Scientist: The target is an HNH endonuclease from Psychroflexus, possibly just one domain of it: MTKNQEEEWRTVELEPQFKENQSIEVSNLGDARRIKKTGKTWPVKLGNINGYASVSITLKAGGNRSRYLHKLIAETFLDKRDDQIFVIHKDYDKQNNHVSNLAWANKKEKEKHQFKNPKWLAKSKMVKNSKLSEDDVRKIKRMLNSPNRKYKMRDLAKKFQISEMQLYRIKKGKNWTHVKI

The starting binder is a nanobody: QVQLQESGGGLVQAGGSLTLSCAVSGLTFSSYAMGWFRQAPGKEREFVAAIGRYGVLTYYTDSVKGRFTISRDNAKNTVFLQMNSLKPEDTAVYYCAALRVGGSPYGYNPSAYNYWGQGTQVTVSS

Predicted complex (target, then binder):
């Protein structure tokens, strides 16, 4: 809590498939509220999808669809380039939706940001110090590339006593790149 | 390259109507808010109207409310300004402009707009 900002509310422009008579505002401080034509407001009851805050919005066709709060805020407050379709949290806290903590990103920028995460880096260093041999990694790579059999990542990670994240990094060529099959 | 091309300007009698069009290429049109601005001789460029990227939110300067209607066709990458009940004081060069920030309804400041057209002259005779 190092920055004094006055709260600013802006109307979210919802896609045409959503009912037109529902008005939603988001703030630069990371909040959402509903507003009536009378000017009365009430808070949005936020959902949670994989750690991200979400807003449930009514469809014209009936039913609801969730929208990510951080994306609504970024769409309303932040400039982007055309190739930037993702929104990232600068501090890696999925619940910190202050506009100063959000940025638009393309796929490359998003992946680069994710690999700078201290928690990810700490896990990667711990896994690099694991007991895996080059022969273990060769076997992992052969099993991952098998055209005739699909292994669950969880089961494969358990088999070799590594985390799923370490297995994913081997699959993506981030670790053990010198080991060829 | 981004290009914004206005058309539909011309000379019209007071009380008459014109429809301006702005064809847009070189960008993902449905990701941009669009605005119309105008500039009369000897005056600063002023905000006329703006429309959000989905066509749902619209904004107008007070002097044109009820007379002008902004709309867009995202399938044709085109924004329109329907101008009715025209007055001599509406005489100006009209510019369309694209605002990269999606959903910002307060882009009345010309410096916030990323791309501009060349303008089309509208002249309203008394």

Positions are numbered sequentially along each chain, without an antibody numbering scheme. How does the nanobody sit on the target?

Colleague: The model cannot place it with confidence, so there are no dependable contacts to describe. All structures and outcomes here are computed predictions, untested by experiment. Each design is made from the best one so far, the working design, and compared with it. Substitutions are always in the binder, and they fall in its binding loops, CDR1, CDR2 and CDR3.

Scientist: What does Gly52Ala + Gly55Asn + Arg100Phe + Gly102Tyr do?

Colleague: It scores below the starting design. Two CDR2 glycines gain side chains, while CDR3 loses a positive charge and gains two aromatic rings. The binder's placement stays uncertain, so contacts cannot tell us which change matters.

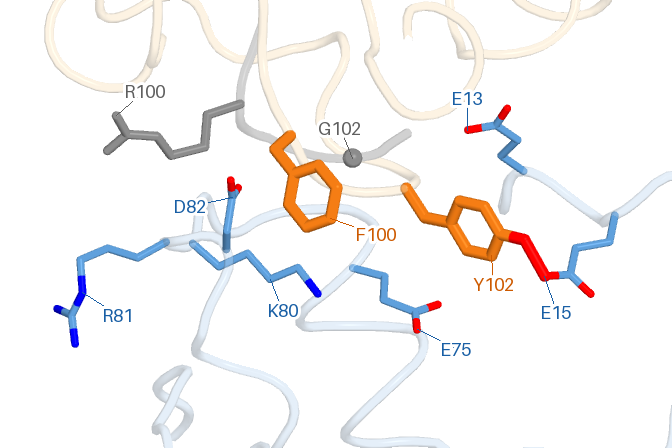
Gly102Tyr and Arg100Phe with target residues including Glu13, Glu75 and Asp82; in close-ups, old side chains are gray, new ones orange and target residues blue. Each close-up shows one of several predicted models, with close polar atoms joined by dashes; the description keeps to bonds found in a majority of the models.

Scientist: And Gly55Thr on its own?

Colleague: That is predicted to impair binding. Threonine branches close to the backbone and restricts shapes that glycine allows. That could matter in CDR2, though neither version has a reliable pose to show it.

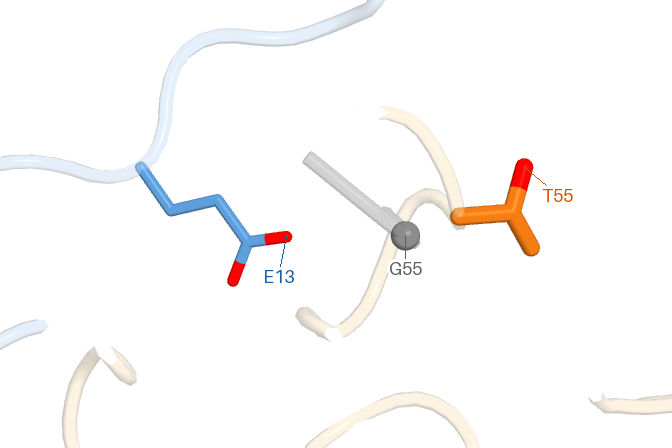
Gly55Thr with the target's Glu13.

Scientist: How about Gly55Leu at the same position?

Colleague: It too is a poorer predicted binder, with no settled placement. Since both a small polar side chain and a larger hydrophobic one fall short, I would infer that this spot needs glycine's flexibility or small size.

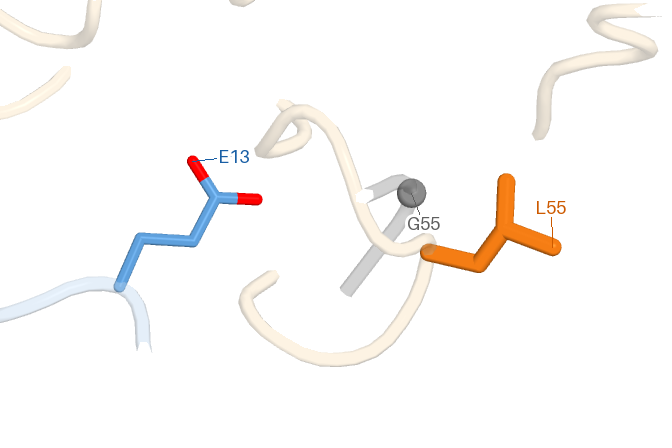
Gly55Leu with the target's Glu13.

Scientist: What happens with Arg53Tyr + Leu57Val + Gly103Asn?

Colleague: Predicted affinity decreases. CDR2 trades a positive charge for an aromatic ring and has a hydrophobic side chain shortened, while CDR3 gains an amide. No trustworthy interface emerges to explain the drop.

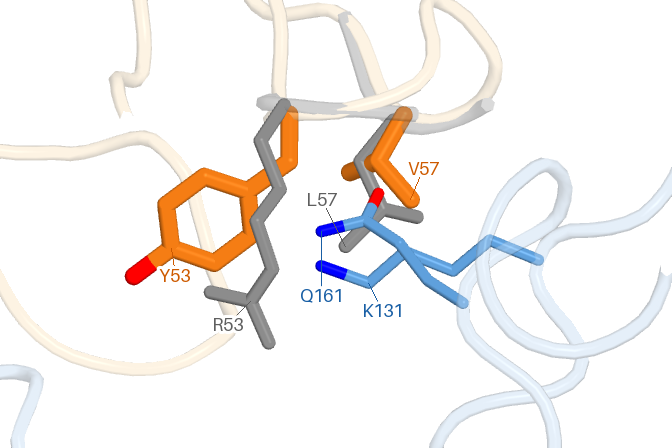
Leu57Val and Arg53Tyr, old binder overlaid on the new pose, with the target's Lys131 and Gln161.

Scientist: And Ser31Arg + Tyr54His + Val101Pro?

Colleague: By the model, it is less likely to bind. It puts a long, charged side chain in CDR1, a smaller ring in CDR2 and a backbone-stiffening proline in CDR3. With the pose unresolved, their effects cannot be separated.

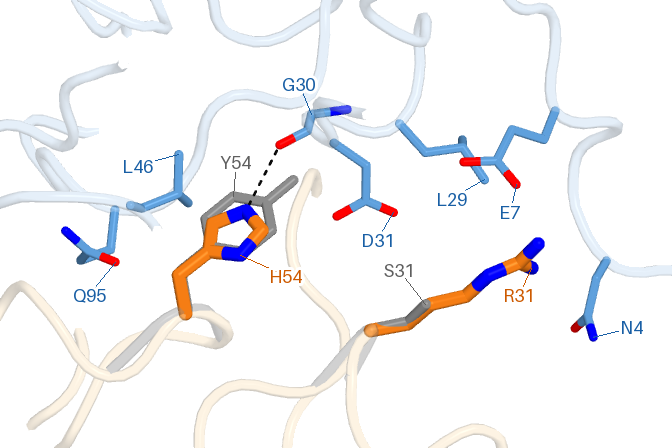
Tyr54His and Ser31Arg, old binder overlaid on the new pose, with target residues including Glu7, Leu29 and Asp31.

Scientist: How does Gly52Leu + Tyr54Gln + Leu57Gly fare?

Colleague: It scores below the start. All three are in CDR2, adding bulk at 52 while removing the ring at 54 and the whole side chain at 57. The model still finds no convincing fit.

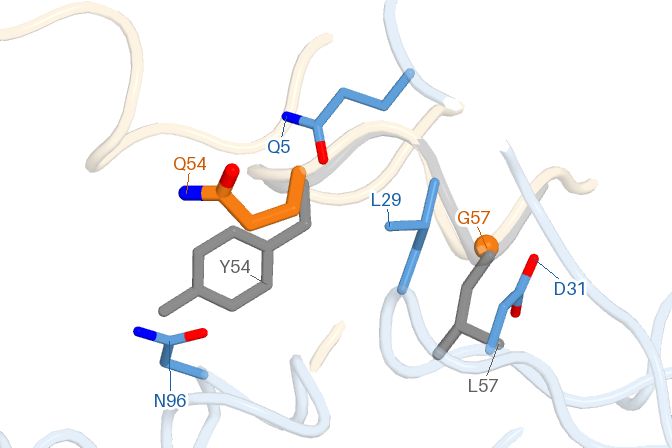
Tyr54Gln and Leu57Gly, old binder overlaid on the new pose, with target residues including Gln5, Leu29 and Asn96.

Scientist: What about Ser31Gln + Arg53Asn + Val101Lys?

Colleague: The combination is predicted to impair binding. CDR1 gains an amide, and a positive charge effectively moves from CDR2 to CDR3. There are no reliable contacts to say why it loses ground.

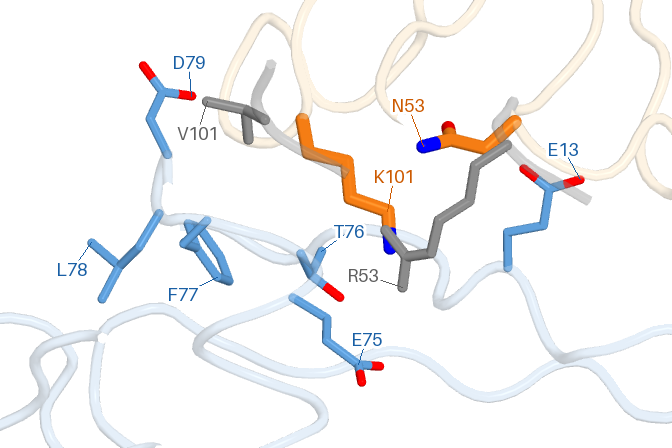
Val101Lys and Arg53Asn with target residues including Glu13, Glu75 and Asp79.

Scientist: What does Ser104Arg do?

Colleague: Predicted affinity decreases. A small hydroxyl side chain in CDR3 becomes a long, positive one. Either size or charge could be responsible, but the placement is too uncertain to tell.

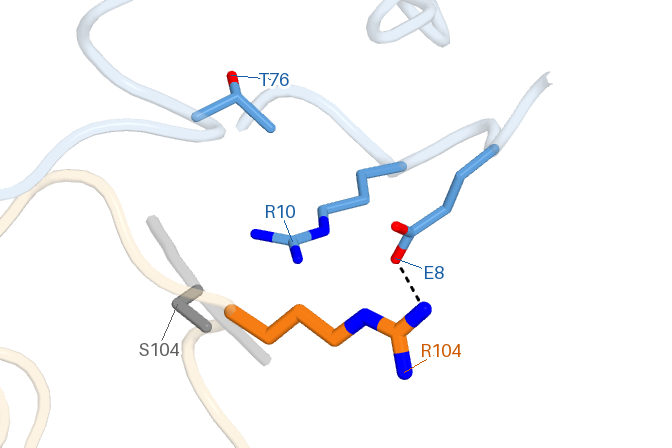
Ser104Arg with the target's Glu8, Arg10 and Thr76.

Scientist: And Ser31Gly + Tyr32Phe + Tyr54Asp + Val56Ile?

Colleague: This is a poorer predicted binder. CDR1 loses two hydroxyls, while CDR2 swaps a ring for an acid and gains a little hydrophobic bulk. Again, no credible pose is available to explain it.

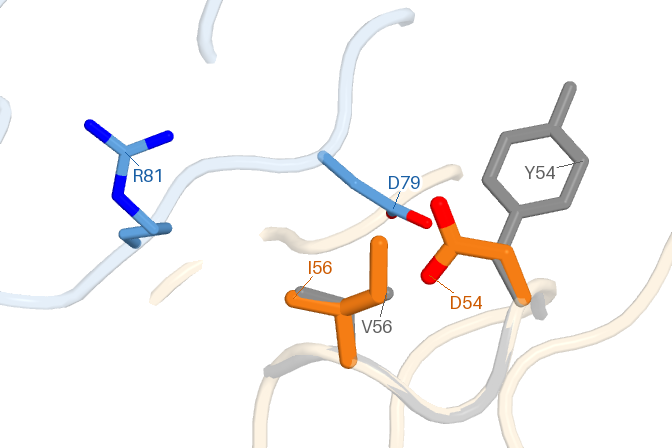
Tyr54Asp and Val56Ile, old binder overlaid on the new pose, with the target's Asp79 and Arg81.

Scientist: How does Ser31Thr + Val101Thr + Gly103Ile compare?

Colleague: It scores below the starting design. Position 31 in CDR1 gains a methyl group. In CDR3, 101 becomes polar at about the same size and 103 becomes bulky and hydrophobic. The binder remains unplaced, so I cannot single out a cause.

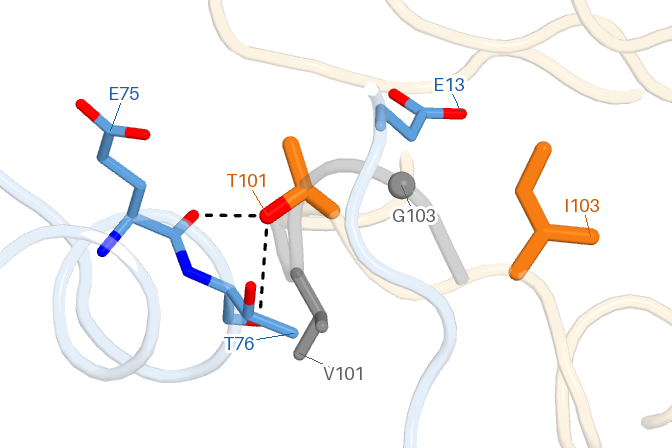
Val101Thr and Gly103Ile, old binder overlaid on the new pose, with the target's Glu13, Glu75 and Thr76.

Scientist: What about Gly52Tyr + Tyr54Asp + Arg100His + Gly103Leu?

Colleague: The model makes it less likely to bind. Glycines in CDR2 and CDR3 become large residues and the net charge turns more negative, with no dependable interface to interpret. The starting sequence remains the working design.

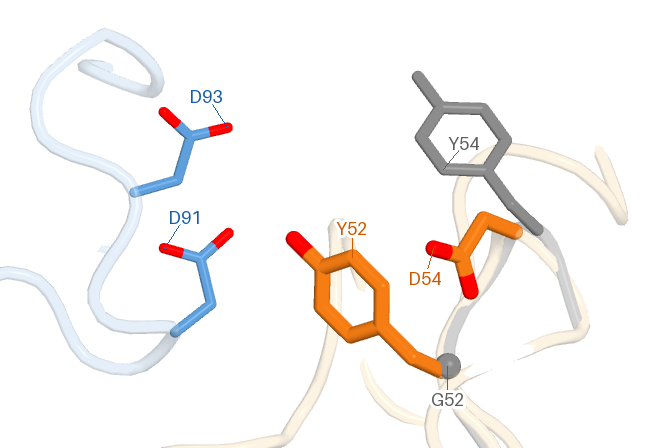
Tyr54Asp and Gly52Tyr, old binder overlaid on the new pose, with the target's Asp91 and Asp93.

Scientist: And Asn114Arg?

Colleague: That is predicted to improve binding. The binder now has a pose we can read, with Arg114, near the end of CDR3, just grazing the target's Asp79 and Lys80. Attraction between arginine and aspartate may help settle it, although such light contact is only a partial explanation. This becomes the working design.

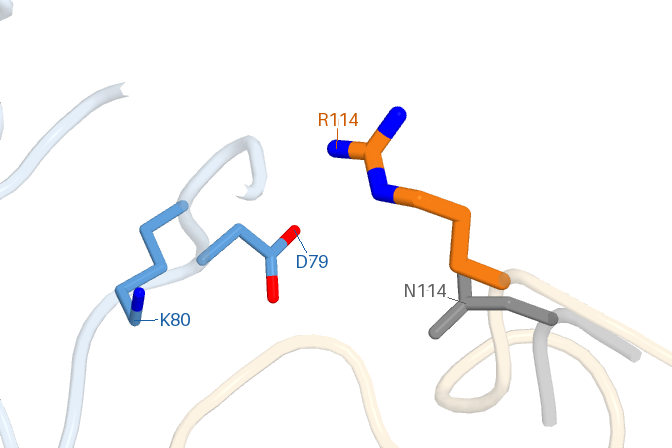
Asn114Arg with the target's Asp79 and Lys80.

Scientist: What does Ser31Arg + Val101Thr + Gly102Asn + Asn109Asp do to it?

Colleague: Predicted affinity increases greatly. In CDR1, Ser31 only brushes the target's Lys80, whereas Arg31 lies against Lys80 and Ile85 and hydrogen-bonds to the backbone of the target's Asp82 and Gln84. Arginine suits such a site because its long stem can pack while its tip donates hydrogen bonds.

In CDR3, Val101 skims the target from Glu75 to Asp79, while Thr101 settles against Phe77 and Leu78. Gly102 has only faint contact with the target's Glu75 and Thr76, but Asn102 makes a backbone-to-backbone hydrogen bond with Glu75. Position 109 has no steady contact either way. Elsewhere, the binder's Leu27 comes to rest on the target's Asp82, and its Leu57 loses packing against the target's Thr11.

No substitution can take the credit alone. Ser31Arg and Val101Thr each also appear in an earlier, lower-scoring design, so context seems to matter. All four are carried forward with Arg114.

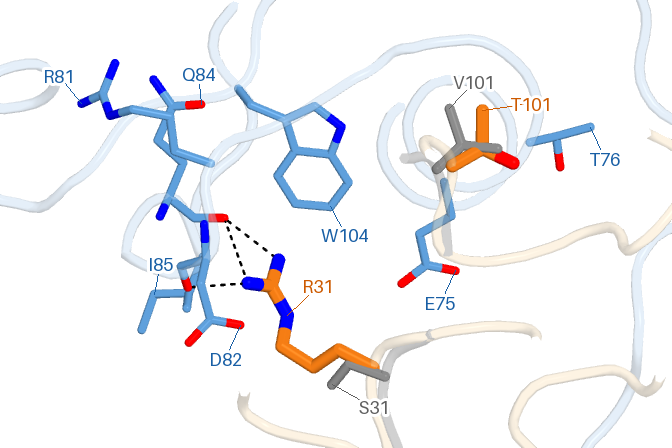
Val101Thr and Ser31Arg with target residues including Thr76, Asp82, Gln84 and Ile85.

Scientist: How about Gly103Arg?

Colleague: It scores far below the working design. Gly103 in CDR3 lightly touches the target's Glu75, so a positive charge might seem a good match, yet with arginine the model can no longer place the binder reliably. The long side chain may not fit, or it may be repelled by the target's Arg10. The substitution is dropped.

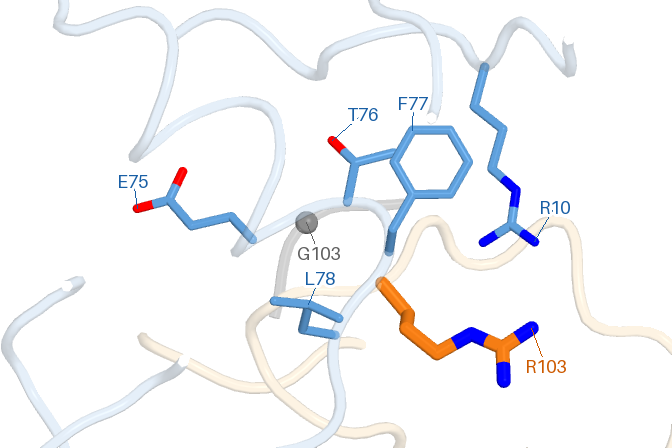
Gly103Arg, with the two designs superimposed, and target residues including Arg10, Glu75 and Thr76.

Scientist: And Thr28Glu + Tyr54Arg + Leu57Val + Tyr106Val?

Colleague: That is a much poorer predicted binder, and its pose is uncertain. All four original residues touch the target. Thr28 in CDR1 hydrogen-bonds to the target's Asp82 through both backbone and side chain, and a glutamate there would bring like charges together. In CDR2, Tyr54 lies along the target from Glu13 to Pro16 and Leu57 rests on Glu13, with both backbones hydrogen-bonding to that glutamate. Tyr106 in CDR3 leans on the target's Arg10. Charge repulsion and lost packing are both plausible causes, but neither is isolated. The working design stays.

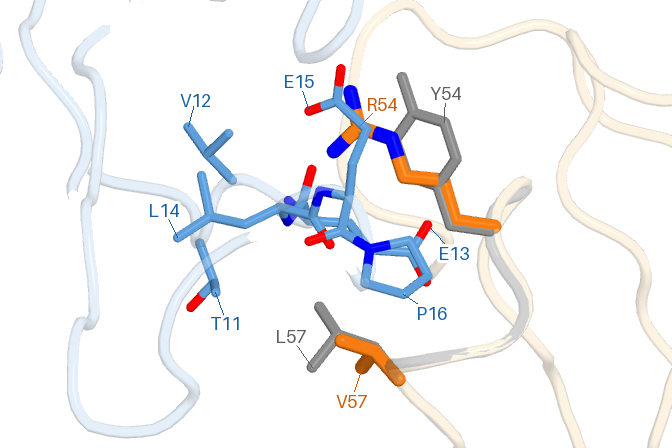
Tyr54Arg and Leu57Val, with the two designs superimposed, and the target's Thr11 through Pro16.

Scientist: What happens with Leu99Ala + Gly103Ile + Tyr106Glu?

Colleague: The model predicts improved binding. All three are in CDR3. Position 99 has no steady target contact as leucine or alanine. Gly103's light touch on the target's Glu75 gives way to an equally light one between Ile103 and the target's Thr11. Glu106 only grazes the target's Arg10, where tyrosine packs against it, although the opposite charges may attract. These contacts do not really explain the gain. They do show that 103 can hold more than glycine in this setting, and that the ring at 106 is dispensable here. All three are kept.

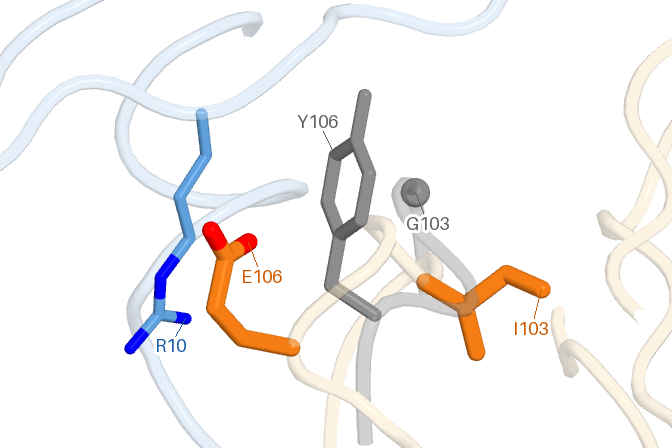
Gly103Ile and Tyr106Glu, old binder overlaid on the new pose, with the target's Arg10.

Scientist: Which design is best overall?

Colleague: That last one, which scores far above the start and has a confidently predicted interface. It carries Ser31Arg + Leu99Ala + Val101Thr + Gly102Asn + Gly103Ile + Tyr106Glu + Asn109Asp + Asn114Arg, giving this sequence: QVQLQESGGGLVQAGGSLTLSCAVSGLTFSRYAMGWFRQAPGKEREFVAAIGRYGVLTYYTDSVKGRFTISRDNAKNTVFLQMNSLKPEDTAVYYCAAARTNISPEGYDPSAYRYWGQGTQVTVSS

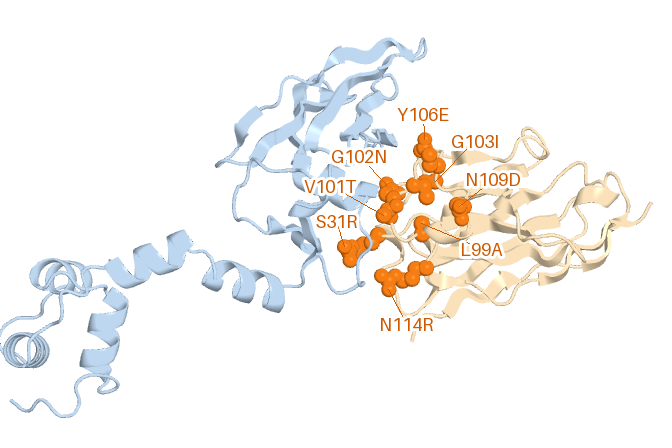
The whole final complex, with the target in pale blue, the binder in pale orange and side chains that differ from the start as orange spheres.

Scientist: So what does this target want from a binder?

Colleague: The predictions favor positive charges and hydrogen-bond donors facing its acidic residues, with packing alongside. The binder's Arg53 forms a salt bridge with the target's Glu75, and its Arg100 and Arg114 both pair with the target's Asp79. Around the target's Asp82, they favor hydroxyls at binder positions 28 and 32, leucine packing at 27, and arginine at 31 to reach the target's backbone.

The target's Glu13 takes hydrogen bonds from the binder's backbone along 53 to 57 and from Asn102. That stretch of CDR2 appears best served by glycine at 55, with an aromatic at 54 and hydrophobic side chains at 56 and 57 lying on the target's loop. In CDR3, a compact Thr101 packs along the target's Thr76 to Leu78 while hydrogen-bonding to the backbone of Thr76. Many of these preferences are read from the modelled interface rather than from single substitutions.

The predictions disfavor threonine or leucine at 55 and arginine at 103 or 104, where the loop runs near the target's own Arg10. More tentatively, they argue against an acid at 28 or losing the ring at 54. Added positive charge is favored only where it has room and a suitable partner.